# Designing a minibinder for 6,7-dimethyl-8-ribityllumazine synthase

Our target was 6,7-dimethyl-8-ribityllumazine synthase from the Patescibacteria group.

Target sequence: MQINKKLPKFDARLMKVGLVVARFNSEITEKLLASALRALKEYKVLDKNIAIVSVAGSMELPYALQKMVKIRHFNALIALGCIIRGDTPHFDYVAKTAQEGALRVSLDHDIPIGFGVLTVNTPAQARKRLHVGGEATVAALDLARLKI

Starting binder: MEDDKIYIYKAKLIDENGEEYPLEIILIVDPSGPAKLFPISLDPKMRTFKFKEVSNVKTKEDVEKFIKESGFKVEKDEDGKLILYPLNKENLE

Folding the sequences together gives this model.
């Protein structure tokens, strides 16, 4: 008998979730998105409560996250991106902008943001870290559940 | 260890007022379960919508069938881009 049940730790069916995914390094970021969506399904988030927006690159994530929270109510947001050293002349700057910008939006708008942005040296390293999309998602859902 | 298979289709939605919204449609095929279709908006203001859960997707025509069954009229342009017309407003939020 196969036990293939992955029981959710909590039920998030009432949560509204927004995801912003960077198109740069799309081979990787599409898989990060799939990982995030799988996690949402495991926690019973309804498809109608999921909004997905794409942006050009990881530098655009903070602005898009802010637009999302201002347009409609979400319980959590997820930022998804992939920054590979050598793909951009300003790797550290791009990574810092995305991370600090997402944190600022999260604190300014009192909303959990799961940060699923890979910062790696090679595409092969990124391909080993695709589960980060789901981990960032679960972390954001857990925070949304615990806020009062 | 088996990863989901992911397919991306270029599309646009034309609403009841004739306004055009570019989007992509991601198909995620779980090897052990049903496949799912999600819209990816290029415009944060685009209304959201959902598609029916799909299974046994093998061709682009299979995806078009499921989009039609979800309440859309589907056309293709000369480049194969999908053009979606919602048949009722309940599919949009």
């Amino acid at each position: 008998m196969q036990i293939n049940k992955k029981l959710p730790k909590f039920d998030a069916r009432l949560m509204k979730v927004g995801l912003v995914v960077a198109r740069f390094n799309s081979e990787i970021t599409e898989k990060l998105l799939a990982s995030a969506l799988r996690a949402l399904k495991e926690y019973k988030v309804l498809d109608k409560n999921i909004a997905i927006v794409s942006v050009a690159g990881s530098m655009e994530l903070p602005y898009a996250l802010q637009k999302m929270v201002k347009i409609r109510h979400f319980n959590a947001l997820i930022a998804l991106g992939c920054i590979i050293r050598g793909d951009t002349p300003h790797f550290d700057y791009v990574a810092k902008t995305a991370q600090e910008g997402a944190l600022r939006v999260s604190l300014d708008h009192d909303i959990p943001i799961g940060f699923g942005v890979l910062t790696v040296n090679t595409p092969a390293q990124a391909r080993k870290r695709l589960h980060v999309g789901g981990e960032a998602t679960v972390a954001a859902l857990d925070l949304a559940r615990l806020k009062i | 260890m088996e990863d989901d298979k992911i397919y991306i289709y270029k599309a646009k939605l034309i609403d009841e007022n004739g306004e055009e919204y570019p989007l992509e449609i991601i198909l995620i095929v779980d090897p052990s379960g049903p496949a799912k279709l999600f819209p990816i908006s290029l415009d944060p203001k685009m209304r959201t919508f959902k598609f029916k859960e799909v299974s046994n997707v093998k061709t682009k025509e299979d995806v078009e069938k499921f989009i039609k069954e979800s309440g859309f009229k589907v056309e293709k342009d000369e480049d194969g881009k999908l053009i979606l017309y919602p048949l009722n407003k309940e599919n949009l939020e």

However believable, every structure and binding effect here was computed, not measured.

## The third strand and its flanks

Let's begin with D4S/I40W. Binder D4 formed a salt bridge with target R38, while I40, on the binder's third strand, rested against target L33 and I52. This variant ranked lower than the start, which remained the parent. It had no reliable pose; perhaps tryptophan was too bulky, or the salt bridge mattered.

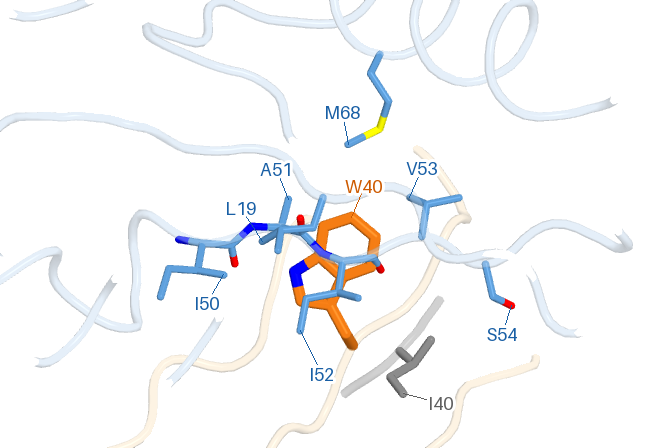
I40W overlaid on the parent's pose near target I52, V53 and S54, with the old side chain gray, the new orange and target residues blue. Throughout, dashed lines are the polar contacts of just the one model drawn; the description keeps to bonds found in a majority of the models.

Next came F38V/L42I/P44G/E93Q. Binder F38 lay against target L37, D47 and I52, L42 against target R23, and P44 against target V53; E93 grazed target K48 and R72. The variant ranked far worse and could not be placed with confidence. Shrinking binder positions 38 and 44 may have removed useful packing.

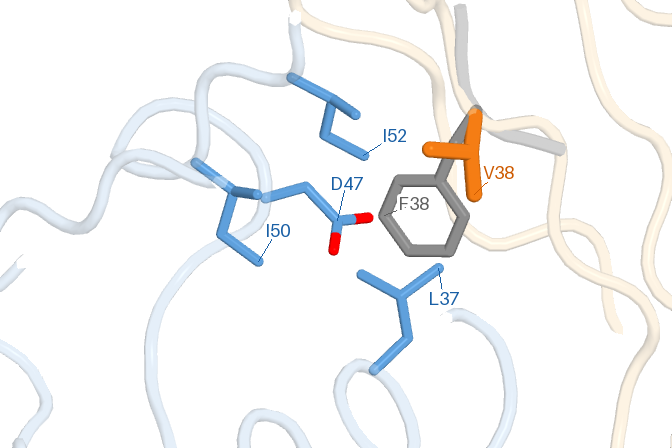
F38V beside target L37, D47 and I52.

Now consider I8K/K36D. On the binder's first strand, I8 touched target E30; on the third, K36 paired with target D47. These edits were predicted to strengthen binding greatly, and the variant became the parent. Binder K8 formed a salt bridge with target E30, and D36 with target K41. The loop after the third strand gained contacts with target K48, I71 and R72 while leaving R23. Lysine plausibly suited a glutamate neighbor better than isoleucine had, though neither edit was tested alone.

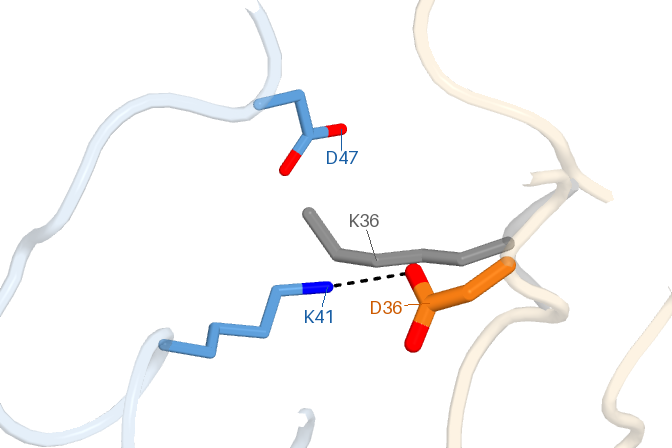
K36D with target K41 and D47.

In P34E/F38Y, the binder's proline had no steady partner, and its phenylalanine covered target L37 and I52. The variant ranked higher and was carried forward. Binder Y38 kept that packing, while E34 made a salt bridge with target K41. The added charge pair may have helped, as might a more polar ring.

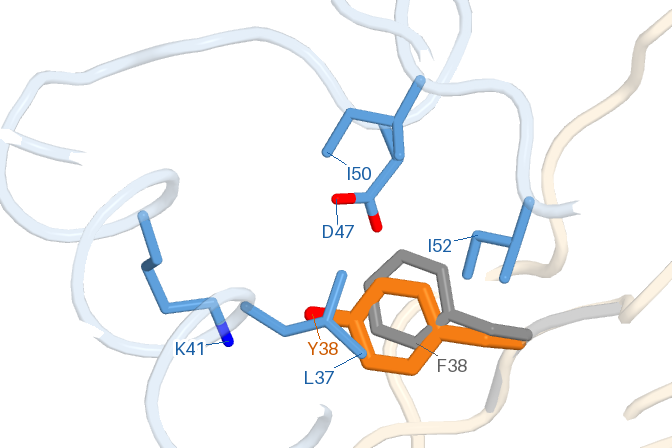
F38Y among target L37, K41, D47 and I52.

## Facing target A34, L37 and K41

What about I28W/T48D? Binder I28, on the second strand, touched target A34, and T48 touched target A51. The result was far inferior by the score. Binder W28 lay against target L37, R38 and K41, and D48 paired with target R72, but binder P44 and M46 lost their backbone hydrogen bonds to that arginine. Binder D36 also sat near the like-charged target D47. Those costs apparently outweighed the new contacts.

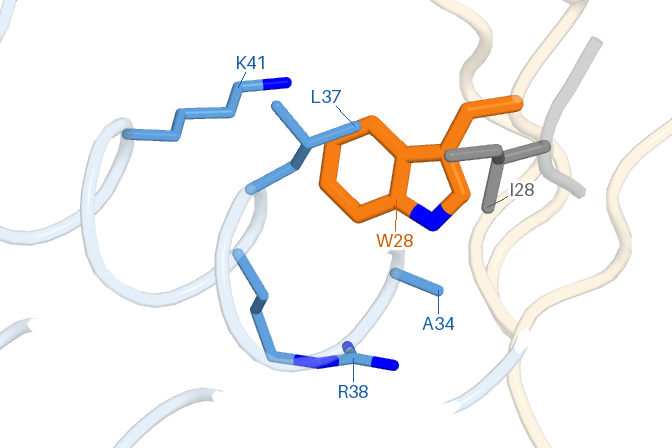
I28W beside target A34, L37, R38 and K41.

D36E/P39G lengthened a binder side chain paired with target K41 and removed a proline that skimmed target I52. It ranked far lower. Binder E36 kept the salt bridge, but E34 lost its own, and binder I40 left target S54. The longer acid may have displaced its neighbor, or glycine may have loosened the strand.

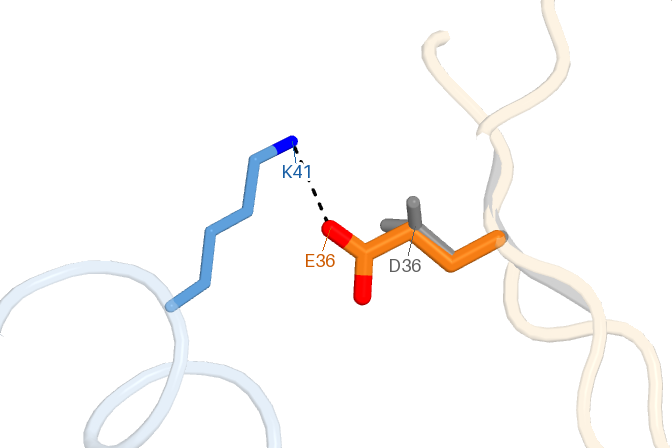
D36E with target K41.

Y38F/S41Y changed the binder's ring over target L37 and I52, along with the serine whose backbone hydrogen-bonded to target I52 and S54. The pair was predicted to weaken binding. The strand pairing survived, and binder F38 also touched target D47, but the following loop lost its hydrogen bonds to target R72. Either the missing hydroxyl or the added bulk could have been responsible.

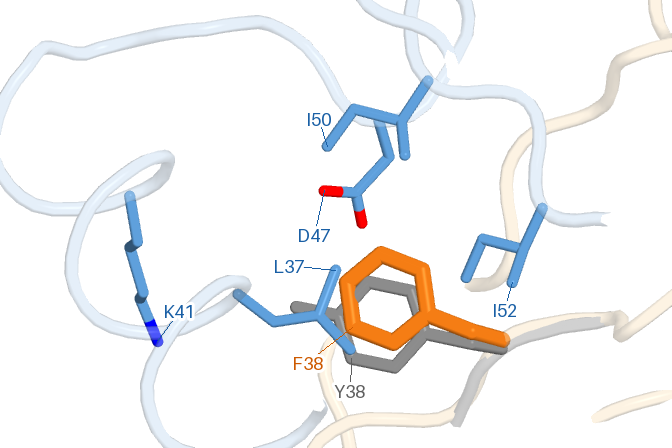
Y38F near target L37, D47 and I52.

Then came D4T/Y38K/L42T/K50Q. Binder D4 touched target A34 and paired with target R38, and Y38 covered target L37 and I52. Binder L42 brushed target R23 and S54, while K50 met target D47 and K48. This variant ranked better and became the parent.

Binder K38 retained the ring's packing partners and added a salt bridge to target D47, which binder Q50 also touched. Both threonines made only glancing contact. Binder M1 settled against target A34, S35 and L130, while binder D36 lost its bridge to target K41. Lysine's greasy stem and charged tip probably suited this mixed surface, although the edits shared the credit.

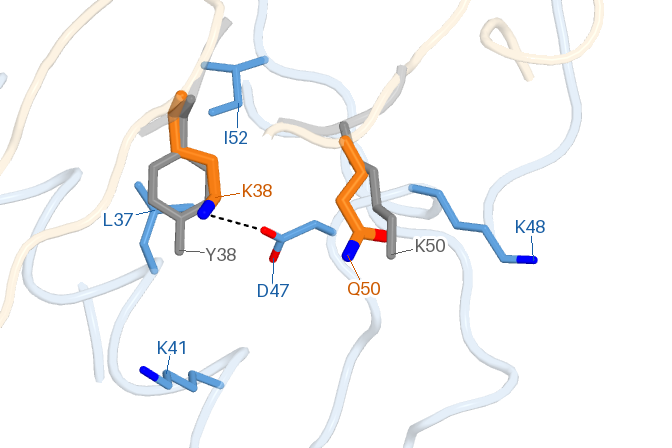
Y38K/K50Q among target L37, D47, K48 and I52.

## The loops and the strand pairing

Let's turn to E2P/M46L. Binder E2 made a backbone hydrogen bond to target K31 and leaned on target R127; M46 hardly reached target R72. The variant was inferior by the score. Binder P2 had no steady contact and L46 stayed peripheral, while binder P44 left target M68. Losing the hold near the binder's N-terminus was one plausible cause.

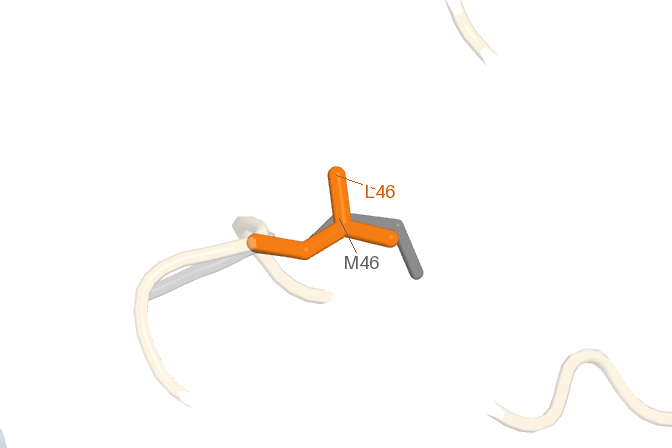
M46L, with no target residue near enough to draw.

In T4N/S41P, the binder's threonine had grazed target K31 and A34, and its serine had paired with the backbone of target I52 and S54. Predicted binding weakened sharply. Binder P41 bonded only to target S54, N4 just brushed target A34, and M1 lost its packing. Proline has no amide hydrogen to donate, which likely explained the broken bond to target I52.

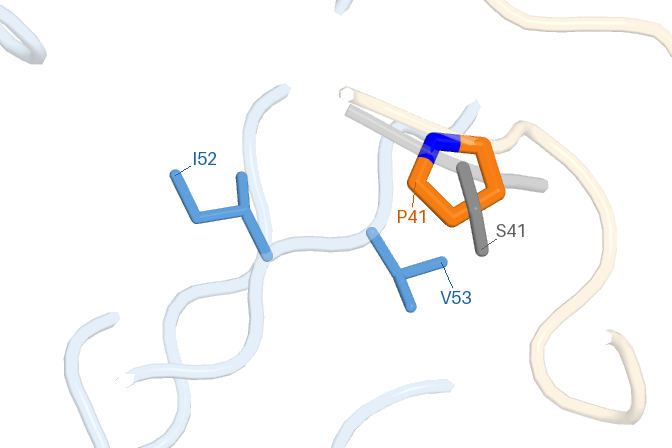
S41P beside target I52 and V53.

P44S/R47Q altered the binder loop where P44 nestled against target M68 and I71 and R47 skimmed target R72. It ranked lower. Binder S44 touched target K67 instead, and Q47 found no steady partner. Binder M46 moved onto target V53, M68 and I71, but seemingly could not make up for proline's fit or rigidity.

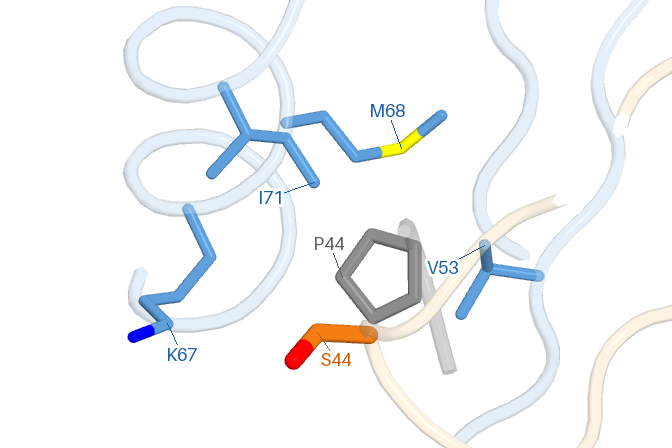
P44S near target V53, K67, M68 and I71.

Back on the strand, P39I/I40Y replaced a proline at the edge of target I52 and an isoleucine seated against target L33, I52 and S54. This variant ranked far worse, with no dependable pose. As with tryptophan earlier, an aromatic ring may have crowded binder position 40, though each came with another edit.

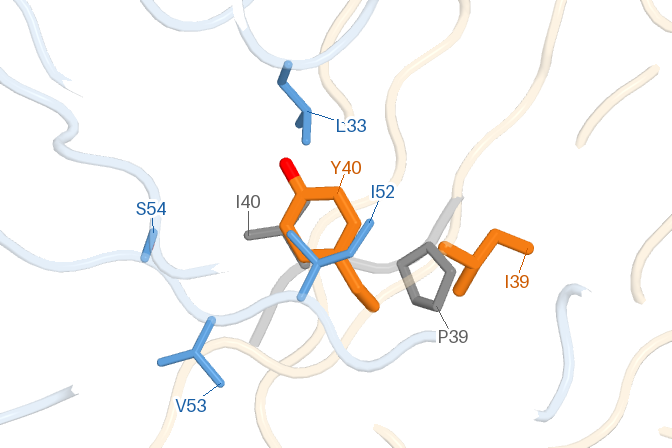
P39I/I40Y overlaid on the parent's pose, beside target L33, I52 and S54.

How about K8R/S41L? Binder K8 paired with target E30, and S41 with the target's strand. The ranking was essentially unchanged, so the parent stayed. Binder R8 kept the salt bridge and added a hydrogen bond to target S26, while L41 preserved the backbone pairing. Both positions seemed to tolerate these side chains, unless opposing effects cancelled.

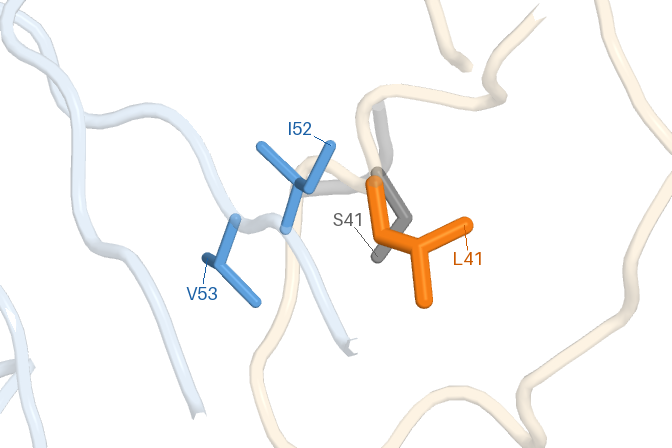
S41L alongside target I52 and V53.

## Around target D47 and E30

In D36F/K38R, the binder's aspartate had sat near target D47, while its lysine bridged to that acid and covered target L37 and I52. The variant was far inferior by the score. Binder F36 lay against target L37, R38 and K41. The new arginine kept the salt bridge and hydrogen-bonded to the backbone of target D47 and I50, but left target L37; binder M1 also lost its packing. Positive charge at binder position 38 was apparently no guarantee of a good fit.

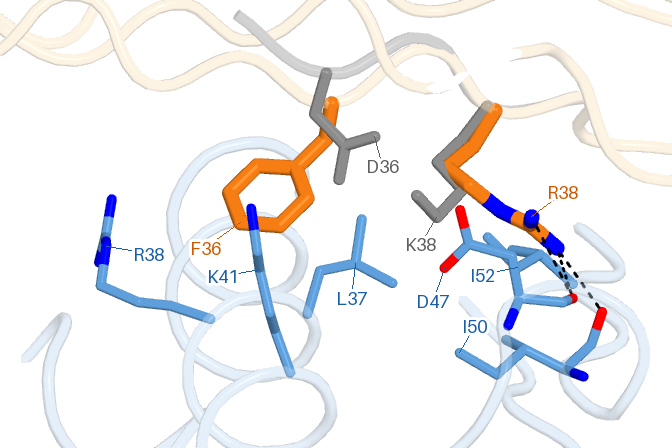
D36F/K38R among target L37, R38, K41, D47 and I50.

I6L/K38I changed that same lysine, plus a first-strand isoleucine touching target E30 and K31. It ranked far lower. The pose shifted: binder L6 only grazed target E30, I38 retained just target L37, and M1 came away. The lost salt bridge or the altered branching at binder position 6 could have unseated it.

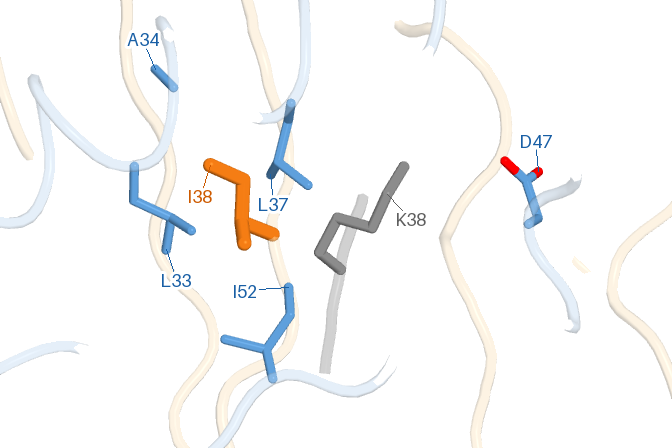
K38I near target L37, D47 and I52.

Now take E2W/I6Q/P39Y/M46Q. Binder E2 contacted target K31 and R127, and I6 target E30 and K31; P39 and M46 lightly touched target I52 and R72, respectively. Together the edits were predicted to weaken binding greatly. No trustworthy pose emerged, so contacts could not explain why.

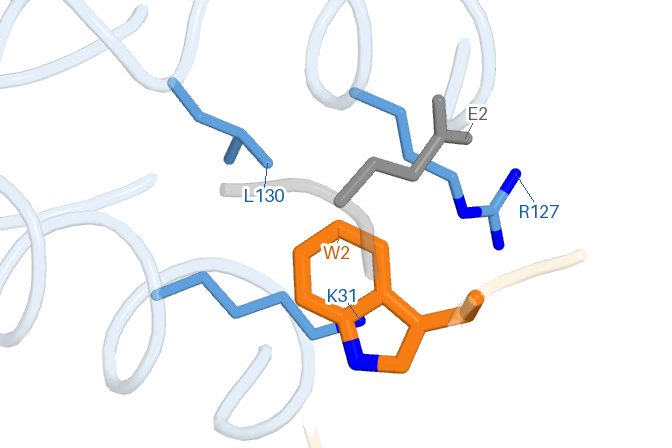
E2W overlaid on the parent's pose, near target K31, R127 and L130.

S41D/Q50R changed the binder's strand-pairing serine and a glutamine resting on target D47. It ranked much worse. Binder D41 kept the backbone bonds, R50 met target K48, and P44 lost target M68. Aspartate's poor fit in strands, or arginine's nearness to a lysine, might have been costly.

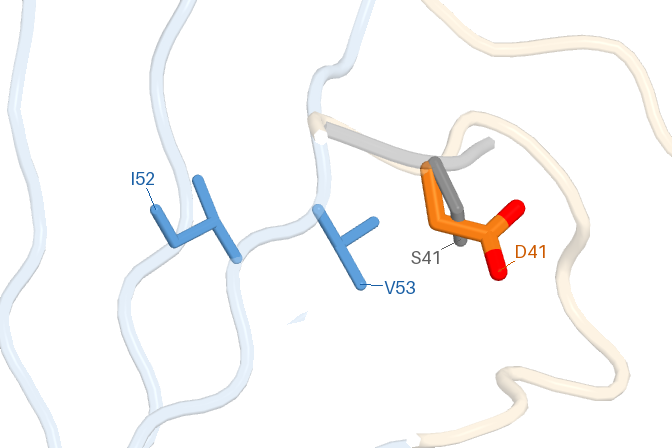
S41D next to target I52 and V53.

## The whole interface

The best design overall combined I8K/K36D, P34E and D4T/Y38K/L42T/K50Q, and ranked far higher than the start.

Final binder: MEDTKIYKYKAKLIDENGEEYPLEIILIVDPSGEADLKPISTDPKMRTFQFKEVSNVKTKEDVEKFIKESGFKVEKDEDGKLILYPLNKENLE

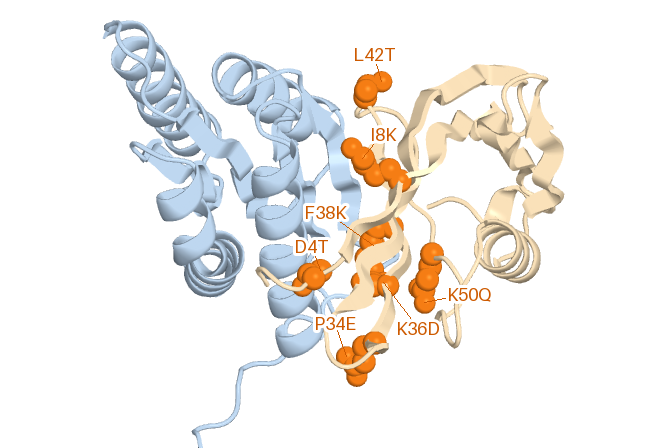
The final complex, with the target pale blue, the binder pale orange and side chains that differ from the start as orange spheres.

So what did this target want? Remembering that edits always came in groups, we can say the predictions favored a binder strand paired through position 41 with target I52 and S54. Beside it they favored isoleucine at binder position 40, and lysine at 38 to cross target L37 and I52 and reach D47. They also favored a positive side chain at binder position 8 facing target E30, aliphatic binder residues M1, I6 and I28 along the target's helix, and binder P44 against target M68 and I71.

They disfavored variants with large aromatics at binder positions 28, 36 or 40, proline or aspartate at 41, or a replacement for the prolines at 39 and 44.